Engineer: The target is beta-hydroxyacyl-ACP dehydratase from Betaproteobacteria: MTRISFTFEADHPAFAGHFPGRPIVPGVQLLDRVEKIAEFECGPCELKVAKFLSPAGPGELLDLEYSVEDGLLSFEIRCGDRRIATGRFSSRTS

The starting nanobody, numbered sequentially along its chain, is: EVQLVESGGGLVEAGGSLRLSCVASGLTVSTYDMAWFRQVPGQEREFVSHIEGYDGTRYYADSVKGRFTISRDNAKNAMYLQMNELKPDDTAVYYCAAGKVKGFRLLRAEGYAFWGQGTQVTVSS

Folding the sequences together gives this model.
Amino acid sequence: MTRISFTFEADHPAFAGHFPGRPIVPGVQLLDRVEKIAEFECGPCELKVAKFLSPAGPGELLDLEYSVEDGLLSFEIRCGDRRIATGRFSSRTS
Amino acid sequence: EVQLVESGGGLVEAGGSLRLSCVASGLTVSTYDMAWFRQVPGQEREFVSHIEGYDGTRYYADSVKGRFTISRDNAKNAMYLQMNELKPDDTAVYYCAAGKVKGFRLLRAEGYAFWGQGTQVTVSS
Repeated sequence: MTRISFTFEADHPAFAGHFPGRPIVPGVQLLDRVEKIAEFECGPCELKVAKFLSPAGPGELLDLEYSVEDGLLSFEIRCGDRRIATGRFSSRTS
Repeated sequence: EVQLVESGGGLVEAGGSLRLSCVASGLTVSTYDMAWFRQVPGQEREFVSHIEGYDGTRYYADSVKGRFTISRDNAKNAMYLQMNELKPDDTAVYYCAAGKVKGFRLLRAEGYAFWGQGTQVTVSS
């Protein structure tokens, strides 16, 4: 089980167009970071499932927790007690 | 020639704060991945924090989250680490690092091409 934290500050380019007056970290930005971890951990991989449970905003400290087992990376992103996203990536290597 | 020069280290009591600075020359901080690592004698360098070169996404080790904040000032070509609520376990030499880091190699010292000389931080109880 590995943990790392990250933040998108208010001036982050991810908030351009997402959304006027209500900045939200796009789900693709969250998945992109997890995918890079999955590729580092498991090699070429694909997203099997993703669930976006609540929005993440500017400056919020996001805690990523993940584990790798048999070419499967399972993850959860939280902000404090609030669940932001969960999902799994699997290795394409056989 | 790339140079990274750290400053701001020193002796501070537990619970105190310090701000480390890293001034770069020979590279532009806004286009490089920049990081702080720390090292206790006899141990490998430990990841502390990272700021992505283009979009500014900031990453923190679990041991410093909520207490440390990484930032940069593009006009001064500098990166900073604000360290609050310091603990004796934060005592180490802190290094500024820079590279064009691919993938999640940001946690690994080997992902960075350029390093400063380090600045000592000592936290007394």

Analyst: All structures and binding effects here are computed estimates that experiments would have to confirm.

Engineer: Does changing the binder's threonine 57 to valine, arginine 58 to lysine and alanine 113 to aspartate compromise binding?

Analyst: No, it's a predicted improvement, and becomes the reference. In CDR2, Val57 trades hydrogen bonds to target His12 and Arg33 for packing against target Phe6 and Phe8, which plausibly suits a nonpolar side chain. Lys58 keeps the salt bridge to target Glu9, and Asp113 makes no lasting contact. No single substitution can take the credit.

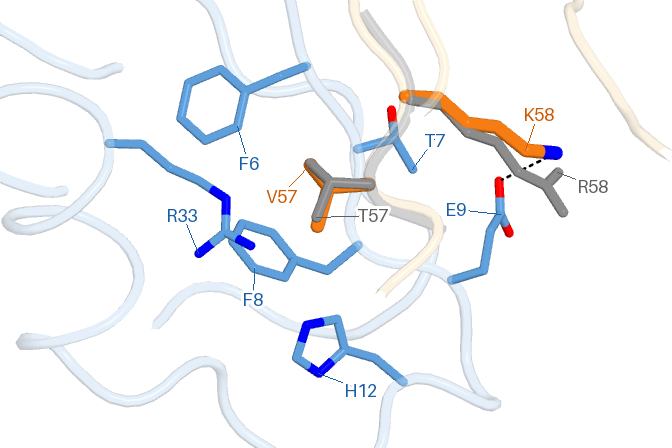
Threonine 57 to valine and arginine 58 to lysine near target Phe6, Phe8, Glu9 and Arg33, with old side chains gray, new ones orange and target residues blue. Throughout, dashed lines are the polar contacts of just the one model drawn; only those that persist from model to model count as bonds in the text.

Engineer: With glycine 103 to arginine, phenylalanine 104 to proline and arginine 105 to glycine, does it bind less well than the reference?

Analyst: No, it's predicted to bind better, so all three carry forward. The contacts don't explain why: these CDR3 substitutions give up packing on target Lys36, Ile37 and Phe40, and Arg103 finds no steady partner. Proline and glycine may favor a better loop shape.

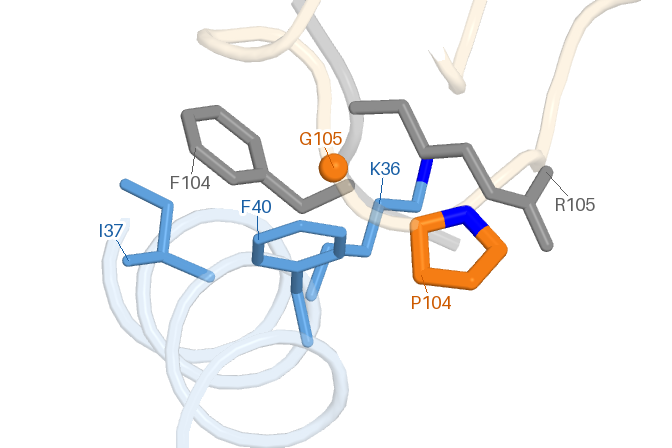
Phenylalanine 104 to proline and arginine 105 to glycine beside target Lys36, Ile37 and Phe40.

Engineer: Do glycine 56 to asparagine, valine 57 to arginine and leucine 107 to isoleucine improve affinity?

Analyst: No, predicted affinity drops sharply. Arg57 gains a salt bridge to target Asp32, but binder Asp55 loses its own to target Arg33. The added positive charge may disturb that neighborhood, though Asn56 and Ile107 could contribute.

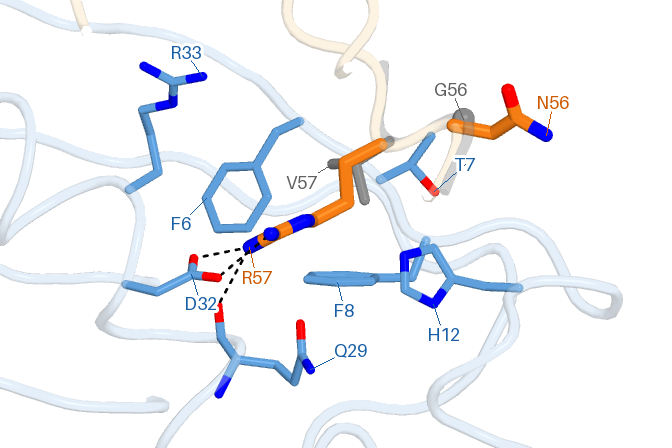
Valine 57 to arginine and glycine 56 to asparagine near target Phe8, Asp32 and Arg33.

Engineer: Would glutamate 52 to tryptophan, proline 104 to leucine and leucine 106 to methionine make it lose grip?

Analyst: Yes, its modelled grip loosens greatly. Trp52 rests against target Lys36 but forfeits the salt bridge to target Arg33. Leu104 and Met106 add packing on target Phe40 and Ile37, apparently too little to compensate.

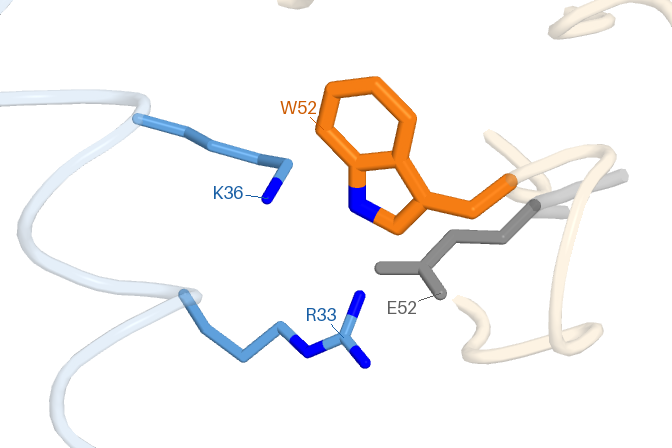
Glutamate 52 to tryptophan beside target Arg33 and Lys36.

Engineer: Suppose someone swaps leucine 106 to phenylalanine. Is that an upgrade?

Analyst: Yes, a predicted upgrade, and the new reference. Leu106 has no stable contact, whereas the phenyl ring reaches Ile37 on the target's helix, probably covering more nonpolar surface.

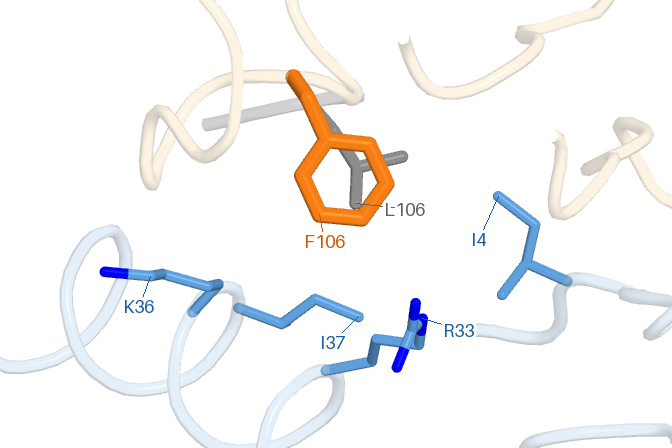
Leucine 106 to phenylalanine near target Ile4 and Ile37.

Engineer: Do valine 57 to leucine, lysine 58 to proline and glycine 105 to valine compromise binding?

Analyst: Yes, severely, by prediction. Leu57 adds packing on target Phe6 and Arg33, and Val105 on target Phe40. Pro58 keeps a backbone hydrogen bond to target Thr7 but loses the salt bridge to target Glu9. This candidate can't separate their effects.

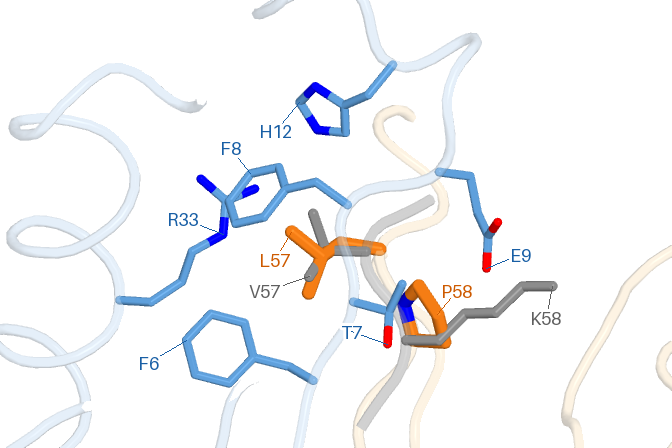
Valine 57 to leucine and lysine 58 to proline near target Phe6, Thr7 and Glu9.

Engineer: Does the lysine 58 to serine candidate bind less well?

Analyst: Yes, less well in the prediction. The backbone bond to target Thr7 survives, but short, neutral serine neither packs against target Glu9 nor pairs with its charge, which likely explains the loss.

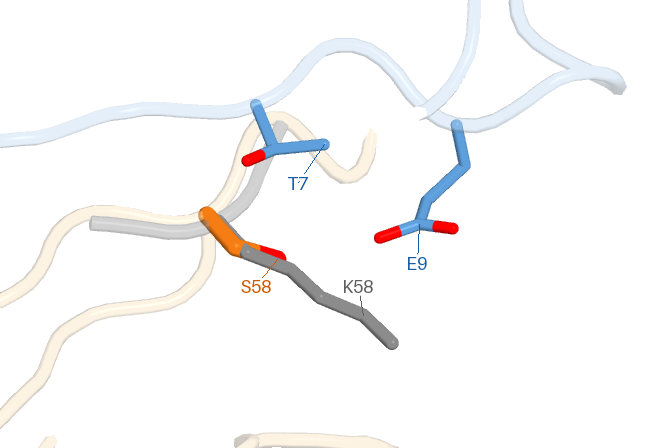
Lysine 58 to serine beside target Thr7 and Glu9.

Engineer: Does affinity improve with glutamate 52 to glutamine, lysine 102 to arginine and glycine 105 to tyrosine?

Analyst: No, computed affinity falls steeply. Gln52 reduces the salt bridge with target Arg33 to a hydrogen bond, and Arg102 has no settled contact. Tyr105 lies against target Phe40, but binder Phe106 leaves target Ile37. Lost charge and a shifted loop could both matter.

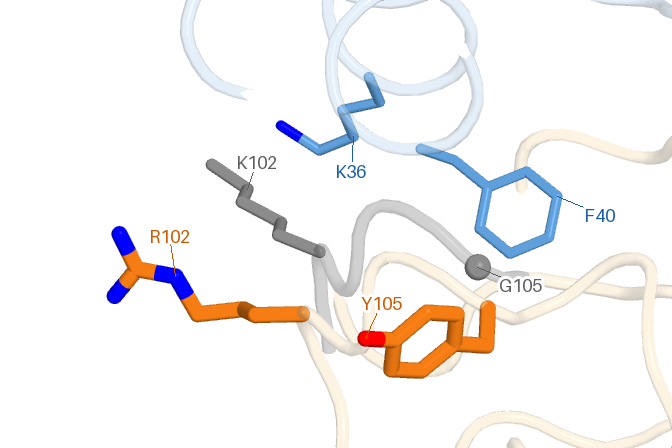
Glycine 105 to tyrosine and lysine 102 to arginine near target Lys36 and Phe40.

Engineer: Would proline 104 to phenylalanine loosen its grip?

Analyst: Yes, the predicted grip loosens. In the current reference, Pro104 sits against target Glu39 and Phe40, while phenylalanine only grazes Phe40. The compact, rigid proline seems to seat the loop better.

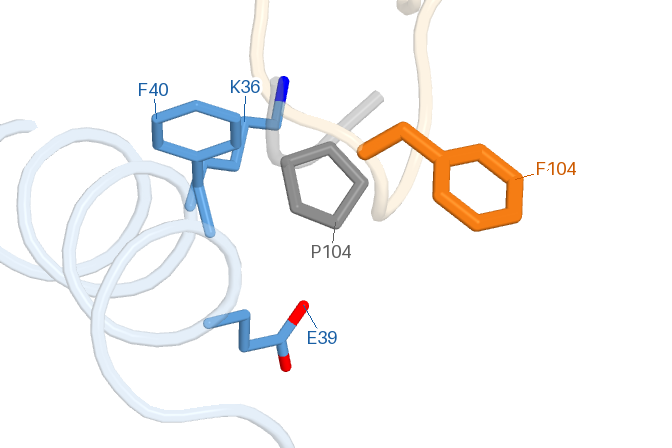
Proline 104 to phenylalanine beside target Glu39 and Phe40.

Engineer: Is valine 57 to leucine, on its own, an upgrade?

Analyst: No, a large predicted downgrade. Val57 packs on target Phe8, and leucine adds target Phe6 and Arg33, so the contacts alone don't explain it. Perhaps the longer side chain crowds the site, or valine's branching near the backbone better suits the strand.

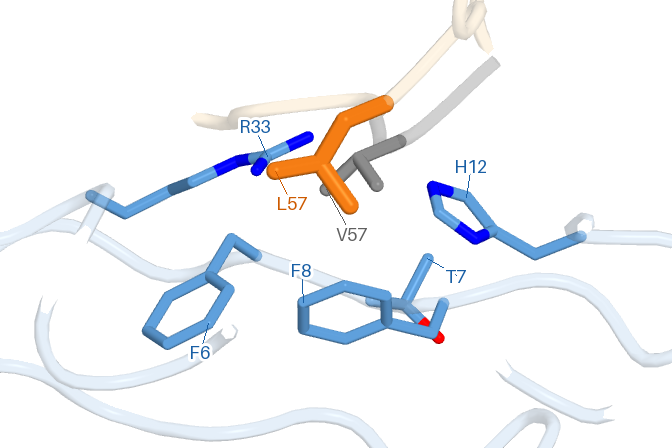
Valine 57 to leucine among target Phe6, Phe8 and Arg33.

Engineer: Do lysine 58 to arginine, proline 104 to phenylalanine and glycine 105 to arginine compromise binding?

Analyst: Yes, predicted binding suffers badly. Arg58 keeps lysine's contacts, and binder Arg103 gains a salt bridge to target Glu39. However, Phe104 now occupies target Ile37, binder Phe106 loses that contact, and Arg105 finds no partner. The rearranged CDR3 is a plausible cause.

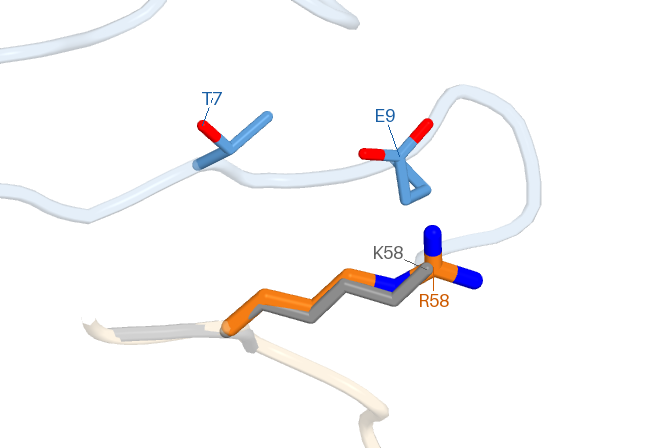
Lysine 58 to arginine beside target Thr7 and Glu9.

Engineer: With aspartate 55 to glutamine, lysine 58 to tyrosine and tyrosine 59 to glutamine, does it bind less well?

Analyst: Yes, it's predicted to bind far less well. The original residues form salt bridges to target Arg33 and Glu9 and pack on target Phe6. This candidate's placement is too uncertain to say what replaces those contacts.

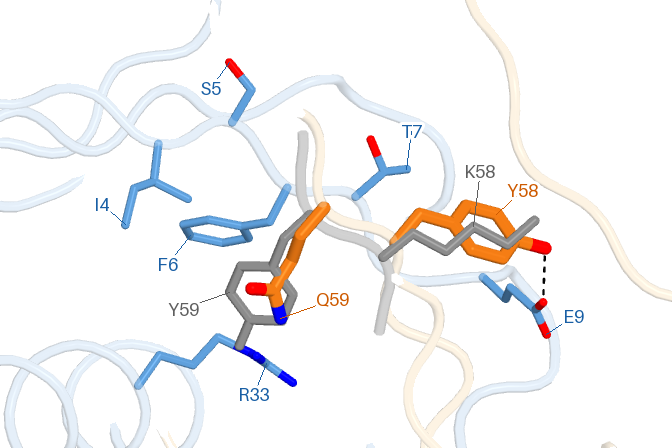
Lysine 58 to tyrosine and tyrosine 59 to glutamine near target Phe6, Glu9 and Arg33.

Engineer: Do aspartate 55 to serine, proline 104 to threonine and leucine 107 to isoleucine raise affinity?

Analyst: No, expected affinity is much lower. Ser55 loses the salt bridge to target Arg33, Thr104 only brushes target Phe40, and Ile107 loses target Ile37. Binder Phe47 also leaves target Ile4, so the damage may be spread out.

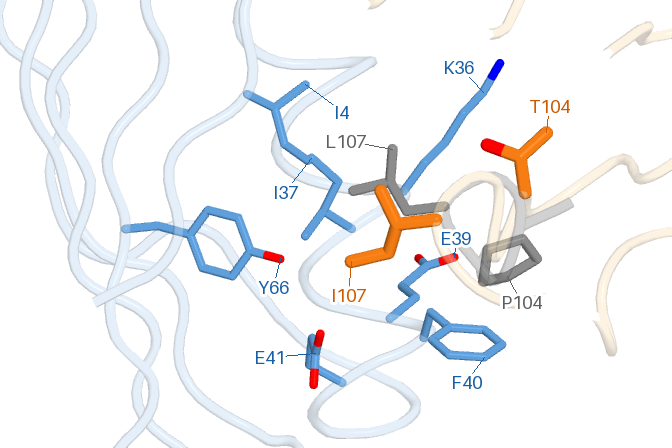
Leucine 107 to isoleucine and proline 104 to threonine near target Ile4, Ile37 and Phe40.

Engineer: Would it lose grip with glycine 56 to aspartate, glycine 105 to threonine and leucine 107 to asparagine?

Analyst: Yes, its modelled grip is far looser. Asp56 skims target Thr7 and Thr105 meets target Phe40, but Asn107 gives up leucine's packing on target Ile4 and Ile37. A polar amide probably suits that greasy patch poorly, though losing the glycines may also hurt.

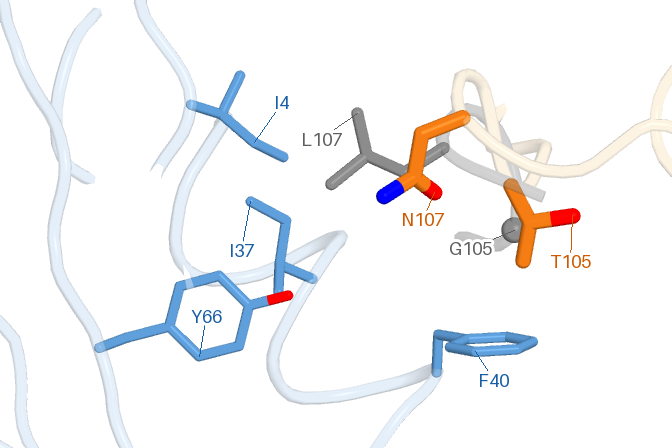
Leucine 107 to asparagine and glycine 105 to threonine near target Ile4, Ile37 and Phe40.

Engineer: Suppose the only substitution is leucine 107 to isoleucine. Is that an upgrade?

Analyst: No, a predicted downgrade. Leucine spans Ile4 on the target's strand and Ile37 on its helix, while isoleucine keeps only Ile4. They are the same size, so shape appears to matter.

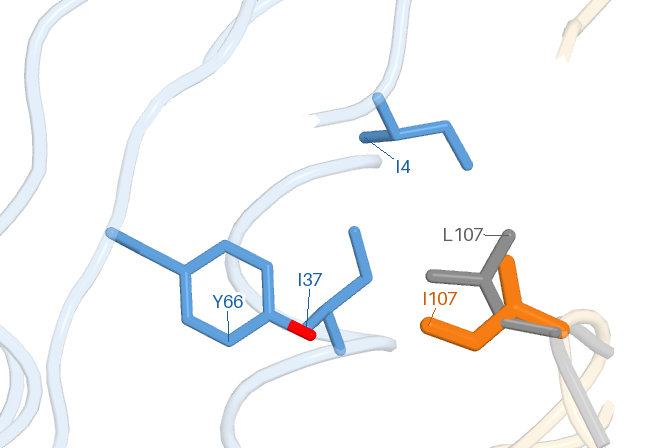
Leucine 107 to isoleucine beside target Ile4 and Ile37.

Engineer: Do aspartate 55 to tyrosine, valine 57 to threonine and proline 104 to phenylalanine compromise binding?

Analyst: Yes, heavily, in the prediction. Tyr55 packs on target His12 and Pro13, and Thr57 hydrogen-bonds to target His12 and Arg33. Those gains apparently can't offset losing Asp55's salt bridge and Pro104's contact with target Glu39.

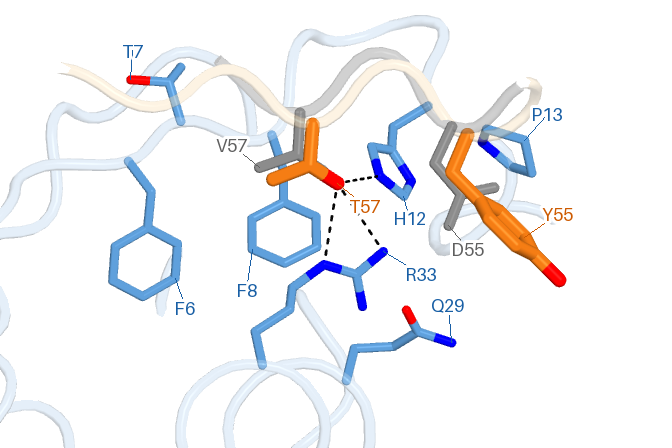
Valine 57 to threonine and aspartate 55 to tyrosine near target His12, Pro13 and Arg33.

Engineer: With aspartate 55 to lysine, phenylalanine 106 to tryptophan and arginine 108 to lysine, does it bind less well?

Analyst: Yes, much less well, as computed. Trp106 keeps target Ile37 and adds Ile4, and Lys108 still packs on target Phe40. Lys55 is the likeliest problem, replacing a salt bridge to target Arg33 with a like charge, although it isn't tried alone.

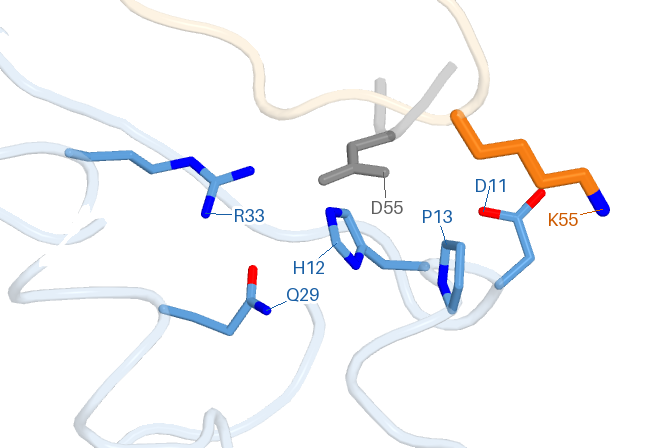
Aspartate 55 to lysine near target His12, Pro13 and Arg33.

Engineer: Which design is best overall?

Analyst: The reference from the fifth candidate, with a confidently modelled interface and far better predicted binding than the start. It carries Val57, Lys58, Arg103, Pro104, Gly105, Phe106 and Asp113: EVQLVESGGGLVEAGGSLRLSCVASGLTVSTYDMAWFRQVPGQEREFVSHIEGYDGVKYYADSVKGRFTISRDNAKNAMYLQMNELKPDDTAVYYCAAGKVKRPGFLRAEGYDFWGQGTQVTVSS

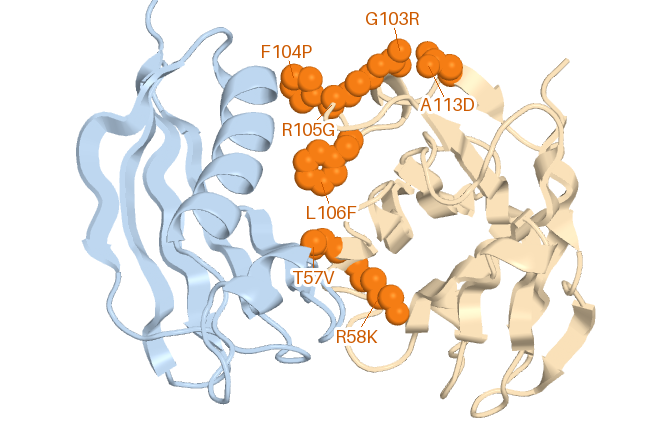
The final complex, with the target pale blue, the binder pale orange and side chains that differ from the start as orange spheres.

Engineer: What does this target want from a binder?

Analyst: The predictions favor matched charges: binder Glu52 and Asp55 against target Arg33, and Lys58 against target Glu9. The backbones of binder Lys58 and Tyr60 pair with target Thr7 and Ser5, while framework Asp62 and Lys65 form salt bridges to target Arg3 and Asp63.

They also favor closely fitted packing: binder Val57 on target Phe8, Tyr59 on Phe6, Phe106 on Ile37, Leu107 across Ile4 and Ile37, and Pro104 and Arg108 on Phe40.

They argue against removing those charges from CDR2, enlarging Val57, or replacing Pro104 or Leu107. Candidates replacing Gly56 or Gly105 also fare poorly, though always alongside other substitutions. Extra contacts alone don't ensure better predicted binding.